Student: A lysine on one of the target's helices points into this antibody's heavy-chain loops. The target is small ribosomal subunit protein bS16, from unclassified Elusimicrobiota.

Target sequence: MAVAIKLKRIGKTLKPVYRVVVIHSKKRCQGAPIEELGHYNPSNKKDIFLNMERINHWIKIGAIVSDTVKGLIKKQTEVLKSI

Starting antibody Fv: VH: EVKLHQSGAELVNPGASVKISCKAPGYDLDFATMEWVKQRPGHGLEWIGEIFPYYGKINYNEKFKDKATFTADTSSNTAYMQLSSLTSDDSAVYYCAKGIAGYWGQGTTVTVSS VL: DIELTQSPSSMYASLGERVTITCKASQDIKKYLNWFQQKPGKSPKTLIYHTNILADGVPSRFSGSGSGQDYSLIISSLEFEDMGIYYCLQYLGSSPTFGGGTKLELK

Predicted complex (target, then binder):
Amino acid sequence: MAVAIKLKRIGKTLKPVYRVVVIHSKKRCQGAPIEELGHYNPSNKKDIFLNMERINHWIKIGAIVSDTVKGLIKKQTEVLKSI
Amino acid sequence: EVKLHQSGAELVNPGASVKISCKAPGYDLDFATMEWVKQRPGHGLEWIGEIFPYYGKINYNEKFKDKATFTADTSSNTAYMQLSSLTSDDSAVYYCAKGIAGYWGQGTTVTVSS
Amino acid sequence: DIELTQSPSSMYASLGERVTITCKASQDIKKYLNWFQQKPGKSPKTLIYHTNILADGVPSRFSGSGSGQDYSLIISSLEFEDMGIYYCLQYLGSSPTFGGGTKLELK
């Protein structure tokens, strides 16, 4: 019923990189996402990409946004205002 | 399971206004859209519009842009729809929904007296 | 606005029967289509979103398919609890629109 927008860890390093994904919130389909919506590298704060059109599309469908993704969205919004 | 709780049935005079509430406890209304839908017998379902509180964005169906007004109080997780200048055509059941594929409220029956 | 035409408007079917309900759009809606079930006196319940993704808790006898302008809801083996009205909704455009509904009754 519900889908979620959350971070998915990529790779096995001590410096993980994340994909922003939409997945089924109650069905663990071995971590297979419905769609990839962006990426985030915590070690390089300029290495962030959020496809906001697709993120807002899934929010309109009813996706639950994880707290970490909410933080990334708010960060992106603040950057846009400063330009 | 998220439950949306709508305000109770309304019996109102023509020309009046009504304000329907939709409470979403345990649900972050700020990072969601709240959809509003009208259902009349014989007319099926009509999308009235939506509010996306994080962006302060409201989209109305053109048919309803002079009829409906949306607000949200994210601190109380409550969305509101006000219907103005009521006529008999406004007699219907009105639903709120979390997103267009999400959970629906129980409905609010509005009856405009003649 | 994008118009959705549902067929049939009503039907009778037997338990165990395969039921197909169609929804035709006035233009390509790029799989942005949802299906809902409404039982008498109840609010609508989401069955399928984005053409073919089952909502949580929906029995696997329900499925959806389609592309372009032509979409279908399929019940592989009708159960007594499946009676009600089924609606499609498109959400490609700025103003989502519903189909006219299909009333499904048990023979």

Tutor: That is the target's K60, paired with heavy-chain E50, numbering sequentially along each chain. Every structure and binding effect here comes from computation, not experiment. Each variant is compared with the baseline, the best design so far.

Student: Heavy-chain D28 forms a salt bridge with the target's K70. I can only afford variants predicted to improve binding. Does D28→E qualify?

Tutor: It doesn't; predicted binding goes down. Glutamate only grazes the target's K70 and K74, and heavy-chain K98 loses its hydrogen bond to the target's G62 backbone. The longer side chain probably misplaces the charge.

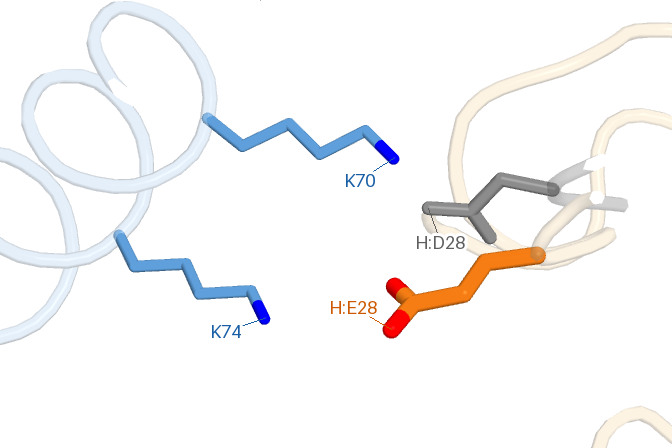
Heavy-chain D28→E beside the target's K70 and K74, with the old side chain gray, the new one orange and target residues blue. Dashes in these pictures mark polar contacts in a single prediction; some don't hold up in repeat predictions, and the text doesn't count them.

Student: Heavy-chain G99, in CDR-H3, brushes the target's K60, I61 and G62. Is G99→S likely to strengthen binding?

Tutor: No, it is predicted to weaken it greatly. No reliable pose emerges. The loop may need glycine's small size or backbone freedom.

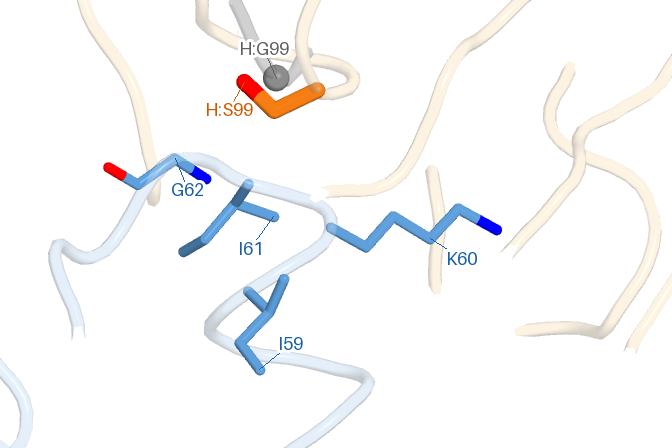
Heavy-chain G99→S with the target's I59, K60, I61 and G62.

Student: Light-chain A55, in CDR-L2, makes no lasting target contact. Can A55→G out-bind the baseline?

Tutor: No, they roughly tie in the prediction. Glycine forms a backbone hydrogen bond with the target's M1, but light-chain Y49 leaves the target's W58, perhaps cancelling the gain.

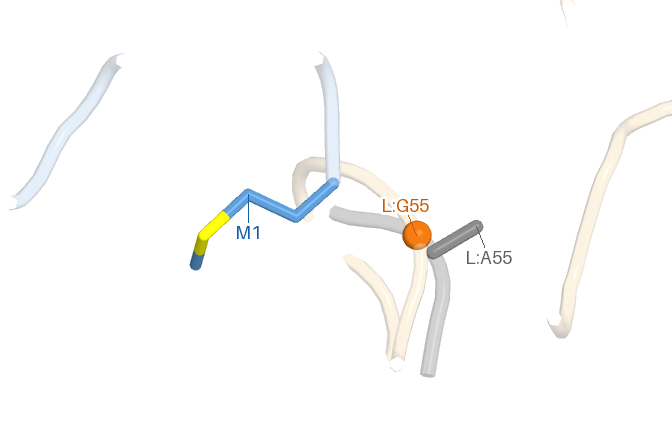
Light-chain A55→G with the target's M1.

Student: Heavy-chain F31 rests against the target's K70, I73 and K74, while heavy-chain E35 grazes its K60. What is the predicted effect of F31→P/E35→Q?

Tutor: Negative, and strongly so, with no trustworthy pose. Losing an aromatic ring or a charge near lysine could each hurt; the pair doesn't separate them.

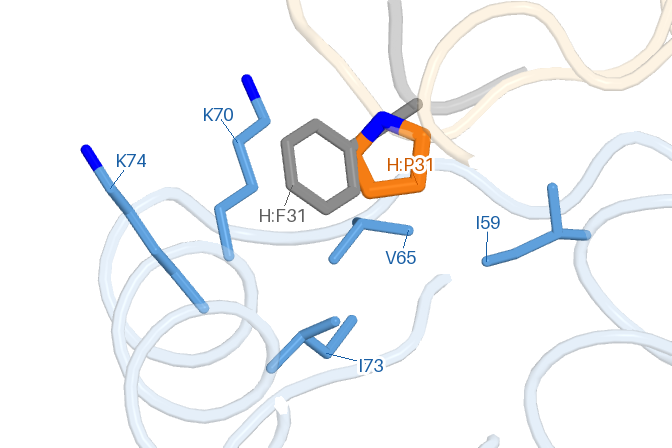
Heavy-chain F31→P with the target's I59, V65, K70, I73 and K74.

Student: Heavy-chain Y103 lies against the target's M1, and light-chain I53 against its I34. Is predicted binding lower or higher after Y103→F/I53→V?

Tutor: Neither; essentially the same. Phenylalanine keeps the contact, while valine leaves I34 and just reaches the target's H24. The hydroxyl and the I34 contact both seem dispensable.

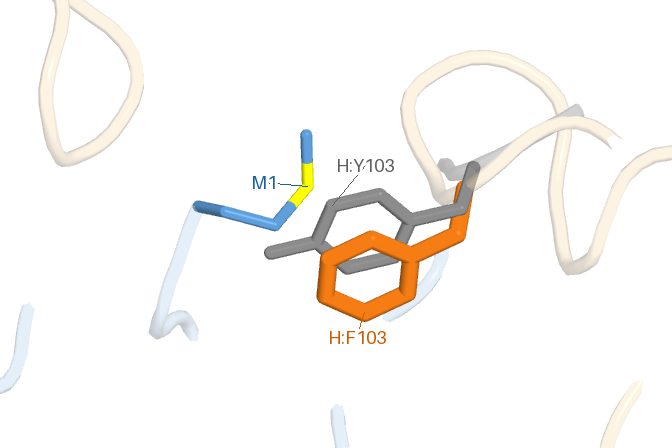
Heavy-chain Y103→F with the target's M1.

Student: Light-chain D56 touches the target's M1 and forms a salt bridge with its K26. Does D56→Q earn a place in my budget?

Tutor: It doesn't; predicted binding is flat. Glutamine settles against the target's A2 instead. The lost bridge may be worth little, as is common for exposed ones.

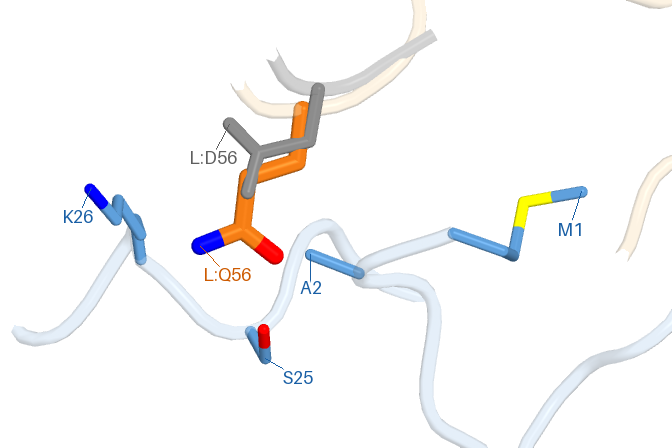
Light-chain D56→Q with the target's M1, A2, S25 and K26.

Student: Light-chain Y91 contacts the target's H57 and I61, and light-chain A55 has no steady partner. Is A55→L/Y91→L likely to strengthen binding?

Tutor: No, the prediction is far weaker, and the pose is uncertain. Leucine might crowd position 55 or poorly replace the flat ring at 91; I can't say which.

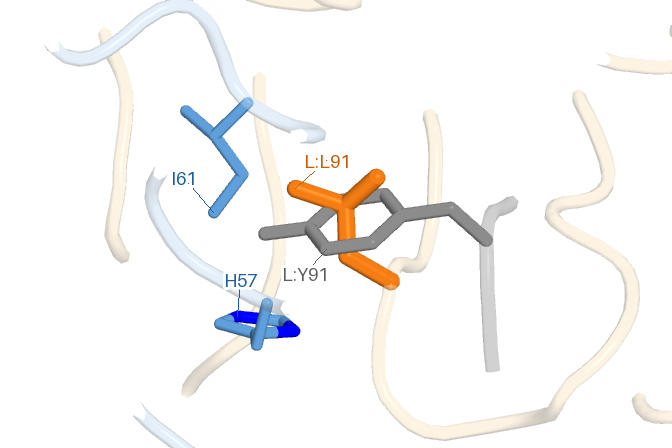
Light-chain Y91→L with the target's H57 and I61.

Student: Light-chain Y49, a framework residue, sits against the target's V3 and W58. Can Y49→H beat the baseline?

Tutor: No, it falls far short in the prediction, without a dependable pose. The smaller, more polar histidine probably suits that hydrophobic patch poorly.

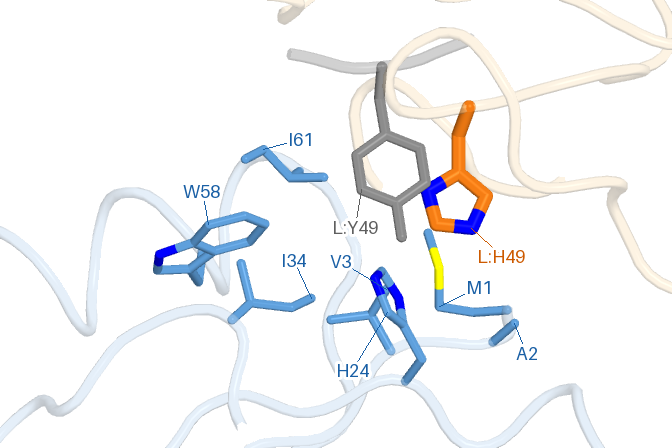
Light-chain Y49→H with the target's M1, A2, V3, H24, I34, W58 and I61.

Student: Heavy-chain G56, in CDR-H2, has no stable target contact. What is the computed effect of G56→D?

Tutor: Positive, so this becomes the baseline. Aspartate makes no steady contact either, so contacts don't explain it. Long-range attraction to the lysine-rich target is one possibility.

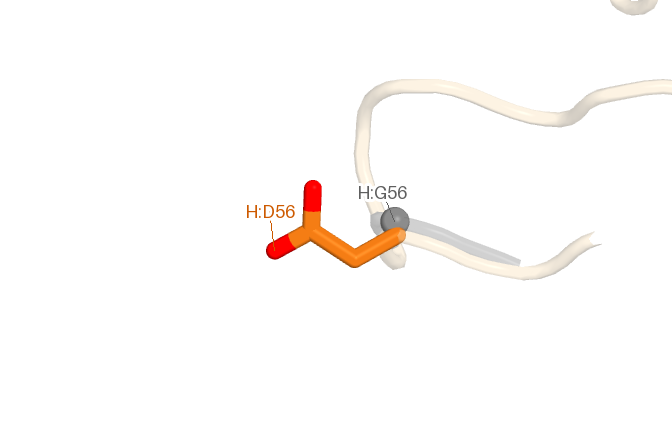
Heavy-chain G56→D, with no target residue near enough to draw.

Student: Back to heavy-chain F31, against the target's K70, I73 and K74. Is predicted binding lower or higher after F31→Y?

Tutor: Much lower. Tyrosine touches the target's V65, K70 and I73, but both it and heavy-chain Y54 lose K74. Heavy-chain G102 gains a backbone hydrogen bond with the target's I61, which doesn't compensate. The hydroxyl probably fits badly among these nonpolar surfaces.

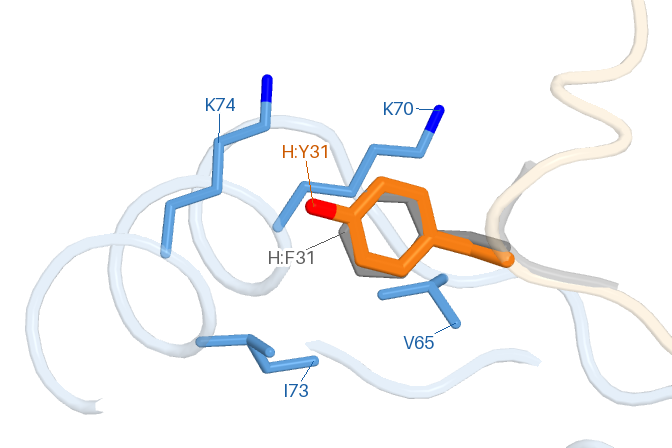
Heavy-chain F31→Y with the target's V65, K70, I73 and K74.

Student: Take that same F31 with heavy-chain I100, which touches the target's I61 and bonds backbone to backbone with its K60. Does F31→G/I100→V qualify for my budget?

Tutor: It doesn't; predicted binding drops sharply. The pose shifts. Glycine makes a backbone hydrogen bond with the target's V65, and valine keeps the K60 bond but packs there instead of on I61. Heavy-chain D28 leaves the target's K70 and nears the like-charged D67. Losing the ring may unseat the binder, though valine could contribute.

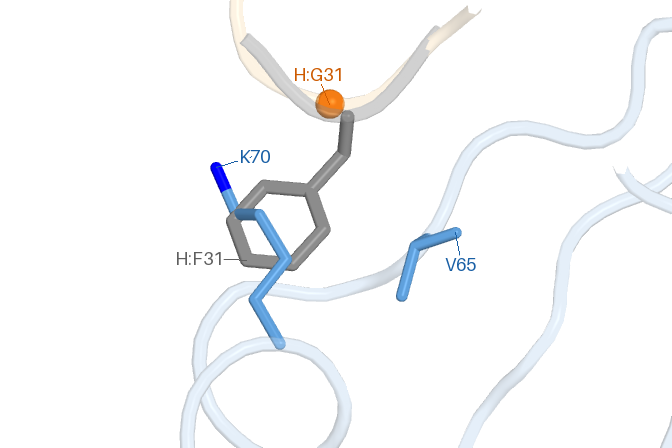
Heavy-chain F31→G with the target's V65 and K70, the old binder overlaid on the new pose.

Student: Heavy-chain G99 only skims the target's K60, I61 and G62. On the current baseline, is G99→S likely to strengthen binding?

Tutor: No, it is again predicted to weaken it greatly. Serine presses on the target's I61, and light-chain H50 gains contact with its W58. But heavy-chain K98 and A101 lose their hydrogen bonds to the target's G62 and I61 backbones. Even a small side chain seems to push the loop out of place.

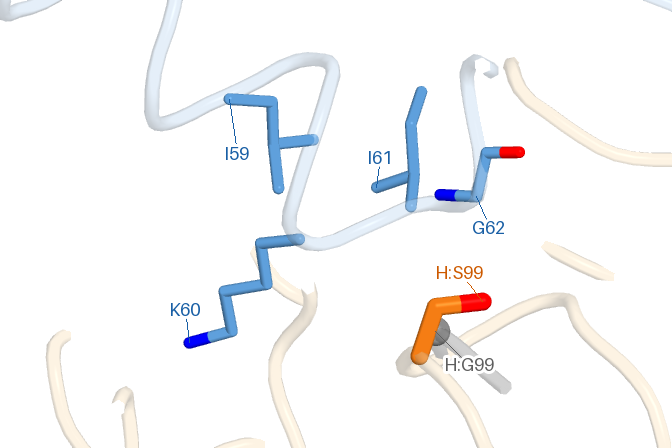
Heavy-chain G99→S with the target's I59, K60, I61 and G62.

Student: Light-chain Y91 leans on the target's H57 and I61. Can Y91→R out-bind the baseline?

Tutor: No, its predicted binding falls far short, with no convincing pose. Arginine brings positive charge near the target's K60. Since the leucine-containing variant also fares badly, the missing ring may be the shared cause.

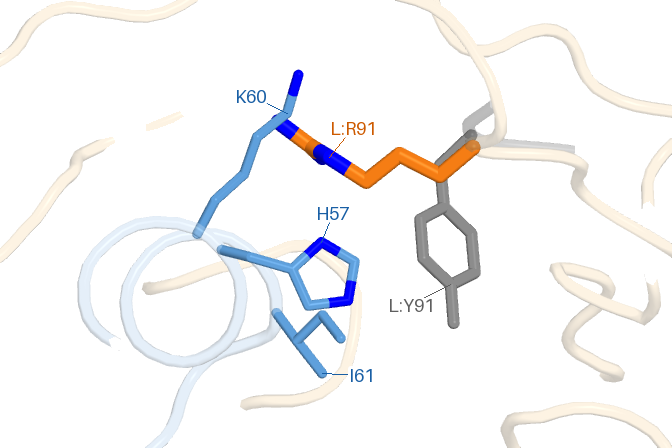
Light-chain Y91→R, overlaid on the earlier design's pose, with the target's H57, K60 and I61.

Student: Heavy-chain E50 forms the salt bridge with the target's K60. Heavy-chain Y54 covers its I73, K74 and T77, hydrogen-bonding to T77. What is the predicted effect of E50→D/Y54→P?

Tutor: Negative, by a wide margin. Aspartate keeps the bridge and heavy-chain E35 adds another, but proline holds no target contact, and heavy-chain Y55 leaves the target's N56. I suspect the lost tyrosine, though neither swap is tested alone.

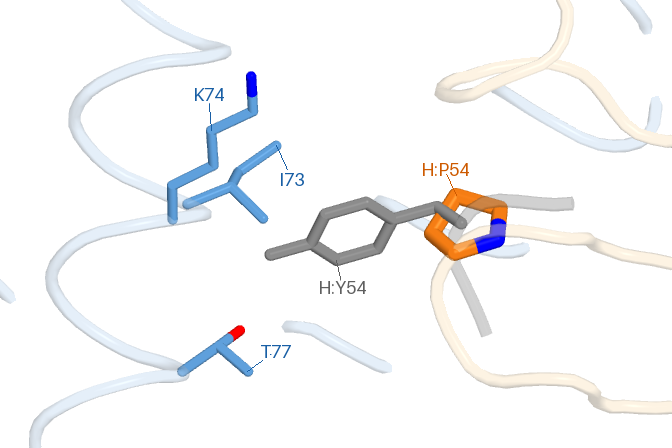
Heavy-chain Y54→P with the target's I73, K74 and T77.

Student: In CDR-H1, heavy-chain A32 grazes the target's I59, and T33 touches its K60. Is predicted binding lower or higher after A32→V/T33→I?

Tutor: Higher, so both swaps are kept. Valine still only grazes I59, while isoleucine packs against I59 and K60. Heavy-chain F31 gains the target's V65, though heavy-chain Y55 loses its N56 contacts and E50 retains only the salt bridge to K60. Added hydrophobic packing is a plausible reason, but neither swap can claim the credit alone.

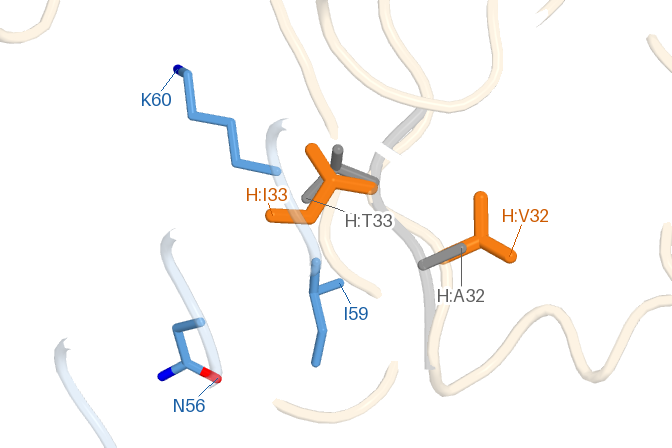
Heavy-chain A32→V/T33→I with the target's N56, I59 and K60.

Student: Which design is best overall?

Tutor: The one carrying heavy-chain A32→V/T33→I/G56→D. It is predicted to bind far better than the start, with moderate confidence in its interface.

Final sequence: VH: EVKLHQSGAELVNPGASVKISCKAPGYDLDFVIMEWVKQRPGHGLEWIGEIFPYYDKINYNEKFKDKATFTADTSSNTAYMQLSSLTSDDSAVYYCAKGIAGYWGQGTTVTVSS VL: DIELTQSPSSMYASLGERVTITCKASQDIKKYLNWFQQKPGKSPKTLIYHTNILADGVPSRFSGSGSGQDYSLIISSLEFEDMGIYYCLQYLGSSPTFGGGTKLELK

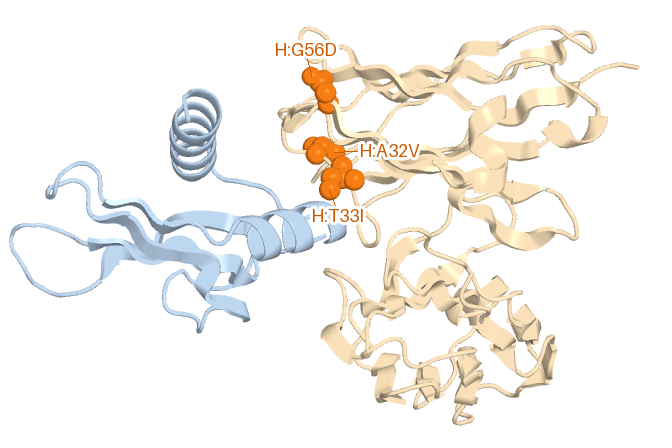
The final complex, with the target pale blue, the binder pale orange and side chains that differ from the start as orange spheres.

Student: What does this target want from a binder?

Tutor: The predictions favor rings against its helices: heavy-chain F31 and probably Y54 around the target's I73 and K74, and light-chain Y49 and Y91 around its W58 and I61. They favor acids facing its lysines, with heavy-chain D28 at K70 and E50 at K60. Glycine at heavy-chain 99 appears to let CDR-H3 bond to the target's backbone from K60 to G62. Valine and isoleucine together at heavy-chain 32 and 33 are favored, as is aspartate at heavy-chain 56.

Light-chain 53 and 56 and the heavy-chain Y103 hydroxyl look more forgiving. The predictions argue against replacing those rings, even with similar ones, lengthening heavy-chain D28, or adding a side chain at heavy-chain 99.